# Redesigning a minibinder for a RimJ/RimL acetyltransferase

The target was a RimJ/RimL family protein N-acetyltransferase from Undibacterium.

Target sequence: MQIKNSLEISHKDVSLRNIRRSDAQAWYDYLKNPDVIRHTSWNLHNAEDLLAQFSLYESDEMNSPIRLAIVSKEHDSLIGTVGFHTISDINRSAELAYDLAPEYWGKGVMQPAALALCDWGFRQAGYNRIQATVLETNSHSIQLLERMGFEREGYLRAFRMVRGTPGNFWMYACLHPDIA

Starting minibinder: SEEEGIMYMATFVMRNKDQFDPEDIEELKKLLERYKKAGKGSEEGKEIQRQLKKLLLGMMKGYLAMVNQ

Structure prediction before any mutation:
Amino acid sequence: MQIKNSLEISHKDVSLRNIRRSDAQAWYDYLKNPDVIRHTSWNLHNAEDLLAQFSLYESDEMNSPIRLAIVSKEHDSLIGTVGFHTISDINRSAELAYDLAPEYWGKGVMQPAALALCDWGFRQAGYNRIQATVLETNSHSIQLLERMGFEREGYLRAFRMVRGTPGNFWMYACLHPDIA
Amino acid sequence: SEEEGIMYMATFVMRNKDQFDPEDIEELKKLLERYKKAGKGSEEGKEIQRQLKKLLLGMMKGYLAMVNQ
């Protein structure tokens, strides 16, 4: 699903837009890095594996996932993504997912991007709840979610397979201000 | 193009069959075979293409919800 209006963020070096098929190679180029992929359960062999997802991002069907490109203003290139999947219209809920190229870690990029998308999710998409599941060893993601005001709700033992081994995850959530 | 999107999805699904419902895999194989025989420019081919897109979008949505980021 495409977001029709630009989301503005308070970071001078980056902007947000809907992801495009032309972003697939730049996205793959950092996702293939073992330090990045180790925190995901993605099985990627090439950029074409990412292209398989773009029909979902281009779809107008109900509950289709959303993915925004985080774009470097200097290079006019994708450096990260932020989006929603596991969207439930009837439950008014979504799951937040994000990734960022390692050269942009620790530079205050992801927090303003994710907060802008979450604000859109609550105010425009009508979500009651935005959740995130984080591999227990992903300390950077845990710290980000806590700084964003997400609350830890539970420990999910053997929640998902991670490269052939069951992984343990934390459940985090943020509620619409009117419900919290 | 729409056909390119369908082929990217089909290629990914067929390489990762163990991540998908076996009944959906069988339906996908049948639709792909019918599509090849009907030819993409025919009225039957256009209808099969619509059915392929619907099936593959559903399969990919389920896959994306199952993986972490």

All structures and binding effects described here were predicted by computer, and none was measured in an experiment.

## Step 1: M66Y

Binder M66, at the end of helix 3, hydrogen-bonded through its backbone to target R160. With tyrosine there, predicted affinity was lower, so the starting design remained the incumbent, the best so far.

Y66 kept that bond, lay against R160 and bonded to the backbone of target M161, while binder V67 settled against target S41. These added contacts do not explain the loss.

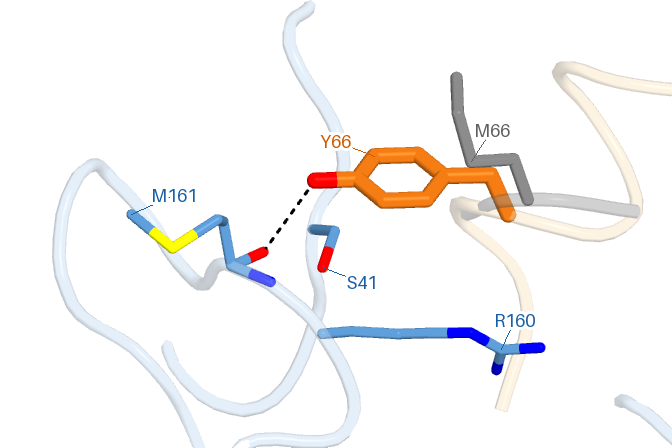
M66Y beside target S41, R160 and M161, with the old side chain gray, the new one orange and target residues blue. Here and below, any dashes link polar atoms that lie close in one sampled model; the description keeps to bonds found in a majority of the models.

## Step 2: F12K

In binder helix 1, F12 rested on target D49 and A52. Lysine had a strongly negative predicted effect and was discarded.

K12 touched the same residues but formed no salt bridge with D49. A flexible, charged chain probably covered this patch less well than a flat, nonpolar ring.

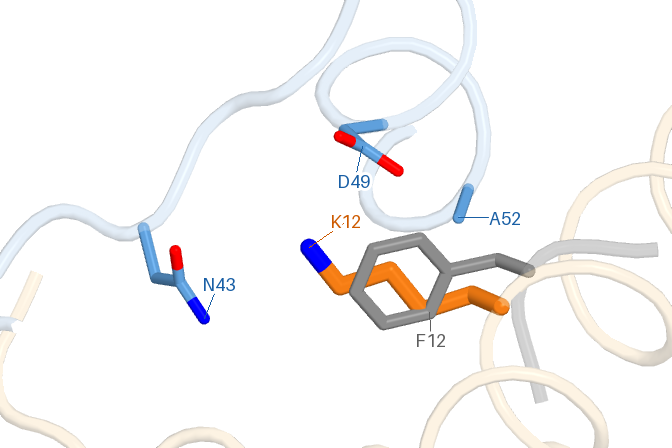
F12K with target N43, D49 and A52.

## Step 3: Y8R/M60Y/Q69N

Binder Y8 in helix 1 lay against target E48 and L51, M60 in helix 3 against target A52 and L56, and the terminal Q69 against target A97. The triple change underperformed badly in silico and was dropped.

The binder could no longer be placed reliably on the target, leaving no contacts to interpret and no way to blame one change.

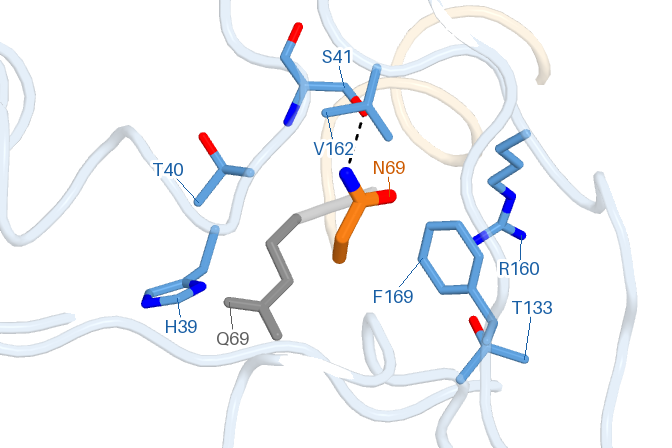
Q69N among target residues including H39, S41, R160 and F169.

## Step 4: L57Y

L57, in binder helix 3, touched target S55 and L56. Tyrosine was expected to reduce affinity, and leucine stayed.

Y57 kept those contacts, reached target S59 and E61, and hydrogen-bonded to the S55 backbone. Binder K53 gained a salt bridge with target E61, but binder M66 lost its backbone bond to target R160. Accommodating the ring may have disturbed the end of the helix.

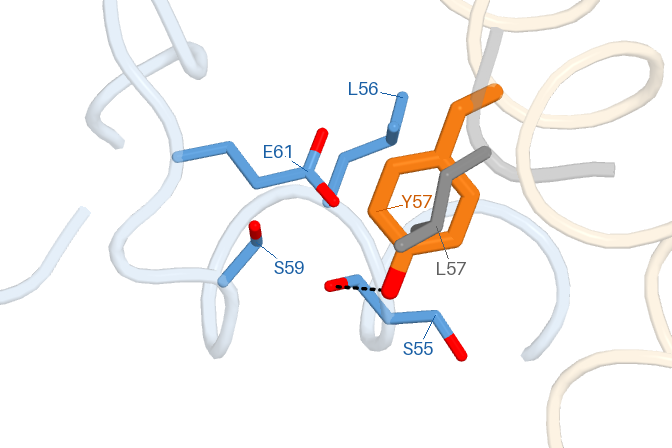
L57Y with target S55, L56, S59 and E61.

## Step 5: L57Y/Y63K/L64Q

Along binder helix 3, L57 met target S55 and L56, Y63 grazed target N43, and L64 sat against target L56 and P65. Changing them together gave much lower predicted affinity, so the incumbent stood.

Y57 behaved as in step 4, and K63 found no lasting partner. Q64 left L56, touching target P65 and H85 and bonding to the T86 backbone. Binder A65 and M66 lost their backbone bonds to target R160, with M66 bonding to target S41 instead. A polar amide may be a poor substitute for L64, though that change was never tested alone.

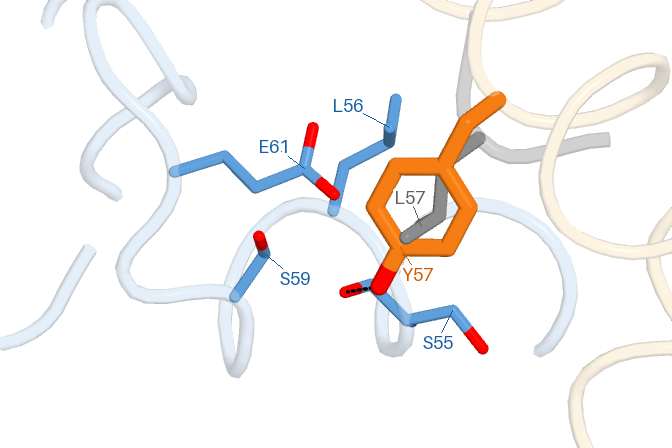
The L57Y part of the change, beside target S55, L56, S59 and E61.

## Step 6: M9L/F12N

On binder helix 1, M9 covered target A52 and S55, while F12 covered target D49 and A52. The predicted effect of replacing both was sharply negative, and neither change was kept.

No dependable bound arrangement emerged. Loss of the F12 ring is a plausible cause given step 2, but M9L could have contributed.

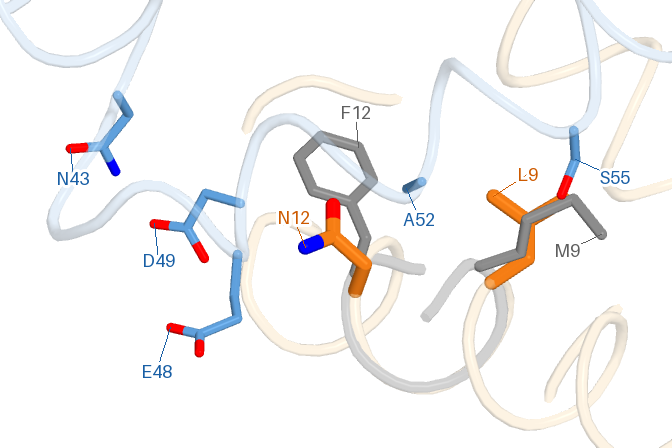
M9L and F12N with target N43, E48, D49, A52 and S55.

## Step 7: G5R/F12L

Binder G5, early in helix 1, only brushed target R21 and S55, and F12 sat on target D49 and A52. This pair of changes underperformed the incumbent in silico and was set aside.

R5 formed a salt bridge with target E58 but also pressed against the positively charged R21, which may have offset the gain. L12 retained the ring's partners. The setback was milder than with F12K, hinting that a nonpolar replacement is easier to tolerate, although G5R clouds the comparison.

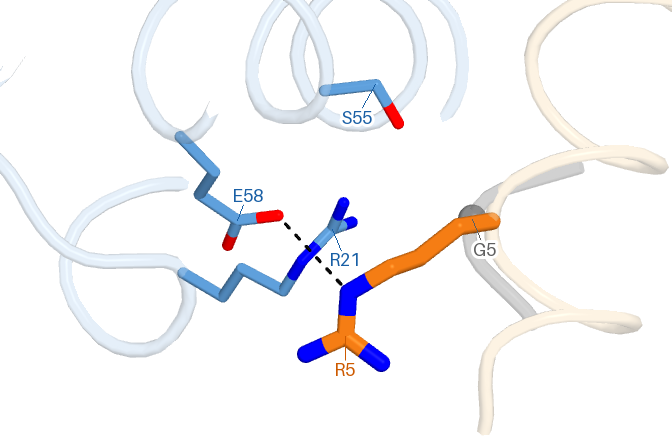
G5R with target R21, S55 and E58.

## Step 8: V67I

V67, in the binder's C-terminal tail, made only glancing contact with target S41, W42 and R160. Predicted affinity was higher with isoleucine, and this design became the incumbent.

I67 nestled against S41 and W42, and binder L64 also gained contact with W42. The extra carbon probably closed a gap beside the tryptophan while preserving valine's branched shape.

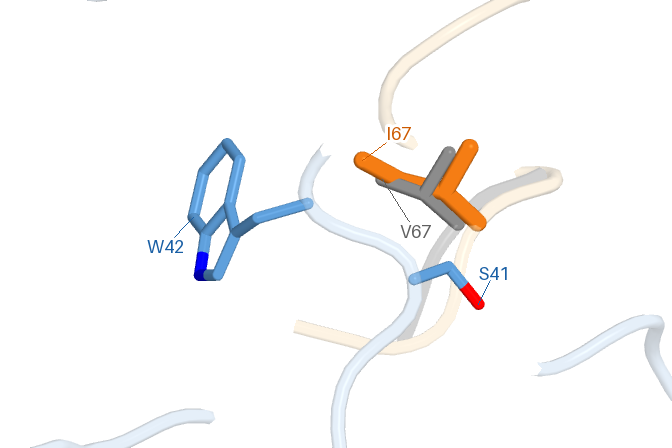
V67I beside target S41 and W42.

## Step 9: R15K/L57M

Binder R15 in helix 1 formed a salt bridge with target D49, and L57 touched target S55 and L56. The double change was expected to enhance affinity and joined V67I in the incumbent.

K15 preserved the bridge, and M57 leaned on L56. Binder K61 traded a bond to the backbone of target M62 for a salt bridge with target E61 and a hydrogen bond to N63. Flexible methionine may have allowed this rearrangement, but neither change was isolated.

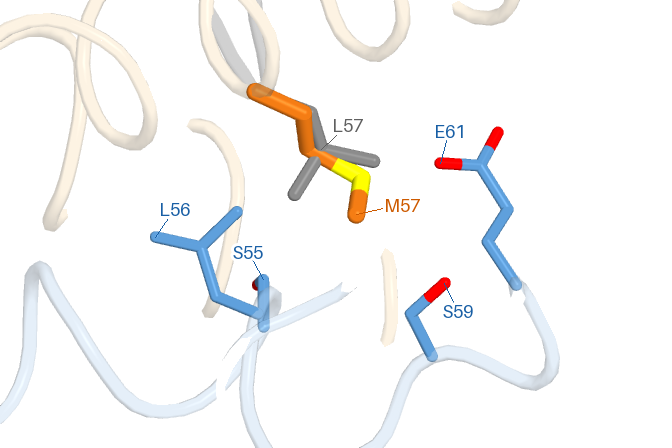
L57M with target S55, L56, S59 and E61.

## Step 10: F12W/Q69R

Binder F12 still lay on target D49 and A52, while Q69 now touched target W42, H85 and A97 and hydrogen-bonded to target R67. Enlarging both left predicted affinity far lower, and the incumbent was retained.

W12 added a hydrogen bond to D49, but binder K15 lost its bridge to that residue, and binder Y8 and M9 lost contact with target E48 and A52, respectively. R69 placed its positive charge near target R67. Crowding along helix 1, charge repulsion at the tail, or both could be responsible.

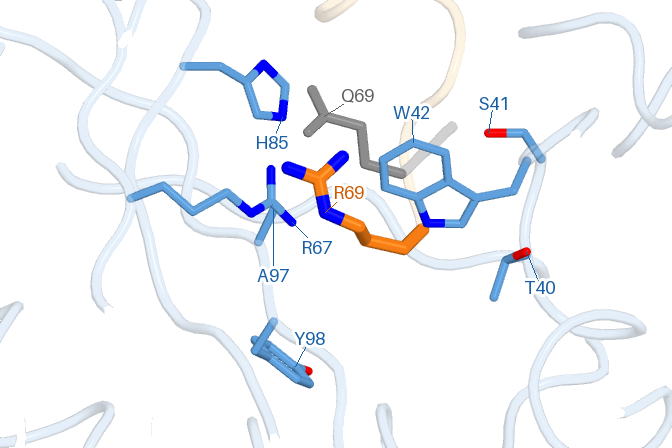
Q69R among target residues including W42, R67, H85 and A97.

## Step 11: L64F

In the incumbent, L64 on helix 3 fitted against target W42, Q53 and L56. Phenylalanine underperformed by a wide margin in silico and was rejected.

F64 kept Q53 and L56 but exchanged W42 for target P65. Binder M66 lost its bond to target R160, and binder Q69 left target A97. The rigid ring was probably too bulky to sit here without shifting the tail.

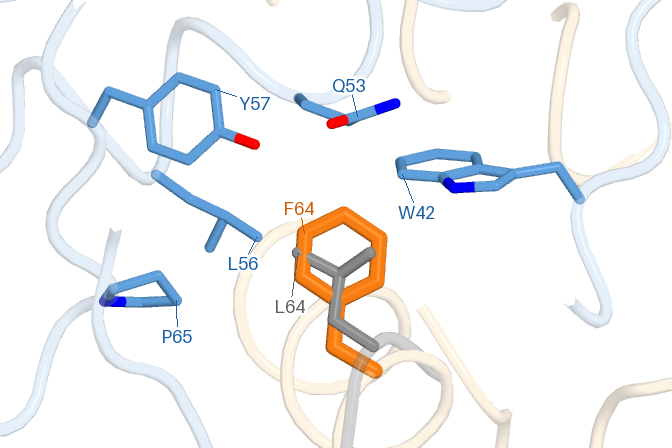
L64F with target W42, Q53, L56, Y57 and P65.

## Step 12: M9L/N68I

Binder M9 contacted target A52 and S55. In the tail, N68 hydrogen-bonded to the backbone of target H39, bonded through its own backbone to target S41, and touched target F169. The changes had a large negative predicted effect and were abandoned.

L9 kept methionine's partners. I68 touched target R160 and F169 but made none of asparagine's hydrogen bonds, and binder K61 lost its links to target E61 and N63. The missing tail bonds seem the likeliest cause, though M9L cannot be cleared.

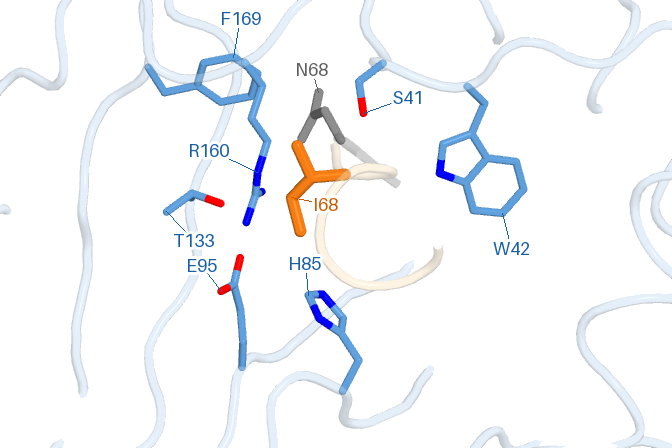
N68I among target residues including S41, W42, R160 and F169.

## Step 13: D18S/E44K/A65S

Binder D18, in a loop, and E44, in helix 3, had no persistent target partners. Binder A65 touched target T86 and bonded through its backbone to target R160. Predicted affinity was about the same after these changes, so the incumbent stayed.

S18 and K44 likewise engaged nothing on the target, while S65 hydrogen-bonded to T86 and kept the R160 bond.

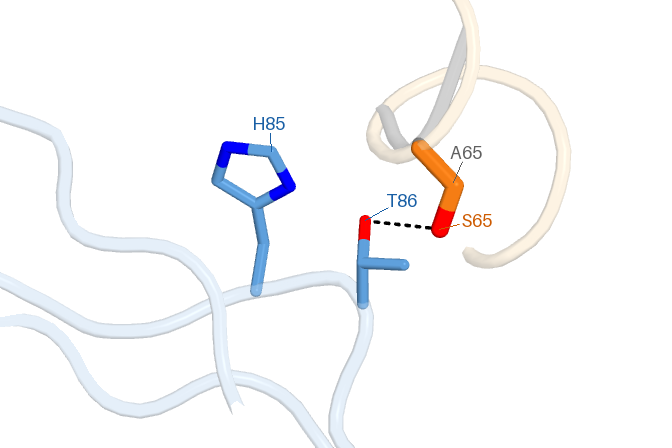
The A65S part of the change, beside target H85 and T86.

## Step 14: A65S

This step changed only binder A65, the helix 3 neighbor of target T86 and R160. The predicted effect was essentially neutral, and alanine was kept.

Serine again bonded to T86 with the backbone bond to R160 intact. A hydroxyl must give up water to make such a bond, so the trade may have been roughly even.

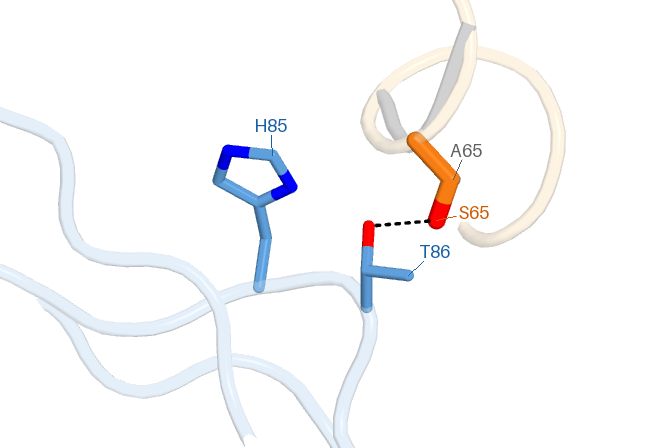
A65S with target H85 and T86.

## Step 15: E26K

E26, in binder helix 2, made no sustained contact with the target. Reversing its charge roughly matched the incumbent in silico, and the change was not adopted.

K26 found no partner either, probably being too distant for its charge to matter.

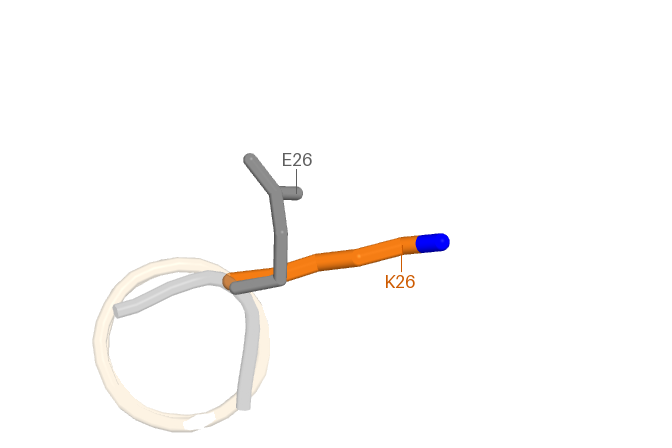
E26K, with no target residue near enough to be drawn.

## Step 16: D18S/G58P/M66R

Neither D18 in the binder's loop nor G58 in helix 3 consistently touched the target, while M66 made its backbone bond to target R160. The combination outperformed the incumbent in silico and replaced it.

S18 and P58 gained no stable contacts, and R66 kept the same backbone bond, so the contacts do not account for the gain. Proline can bend a helix and might have adjusted this one, but no single change can take the credit.

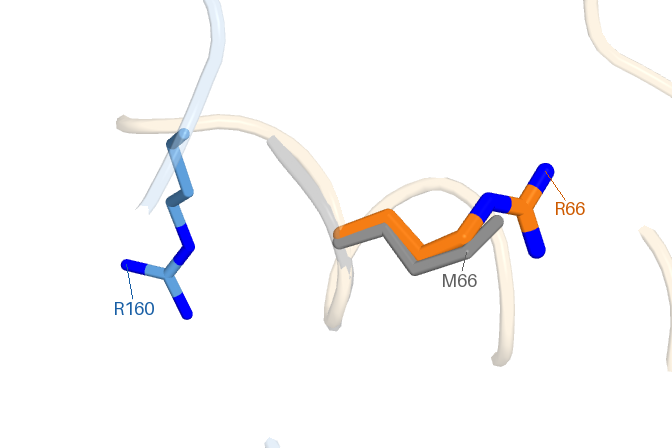
M66R beside target R160.

## The resulting design

The best design carried R15K/D18S/L57M/G58P/M66R/V67I. Its predicted affinity was far higher than the starting design's, and its interface was modelled with confidence.

Final sequence: SEEEGIMYMATFVMKNKSQFDPEDIEELKKLLERYKKAGKGSEEGKEIQRQLKKLLMPMMKGYLARINQ

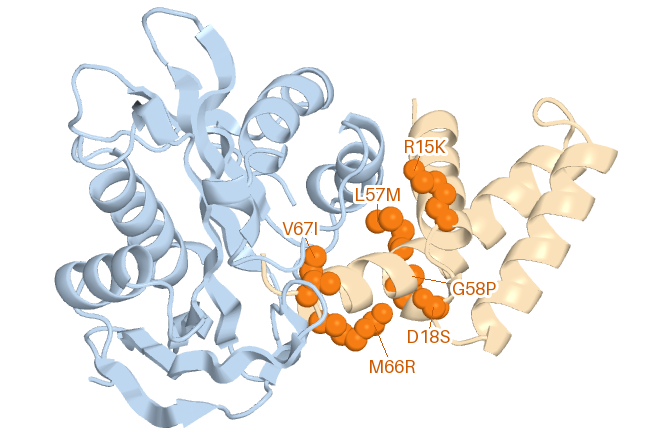
The final complex, with the target pale blue, the binder pale orange and side chains that differ from the start as orange spheres.

## What this target wants from a binder

The predictions favor nonpolar cover for the target helix spanning E48 to L56, supplied by binder Y8, M9, F12, M57 and M60, with a positive residue at binder position 15 paired with target D49. Phenylalanine was preferred at binder position 12: every design replacing it fared worse, although only lysine was tested alone. At position 57, methionine was part of an improvement, whereas tyrosine was disfavored despite its wider reach.

Around target S41 and W42, the models favor aliphatic side chains of a closely matched size, namely leucine at binder position 64 and isoleucine at 67. They also favor keeping the nearby polar links: binder N68 to target H39 and S41, binder Q69 to target R67, and the backbone of binder positions 65 and 66 to target R160. Alanine and serine served about equally at 65.

The predictions argue against aromatic rings at binder positions 57, 64 and 66. More tentatively, since these came in combined changes, they discourage a polar residue at 64, a nonpolar one at 68, and positive charges beside target R21 or R67. Extra contacts often failed to raise predicted affinity, especially when existing hydrogen bonds or salt bridges were lost along the way.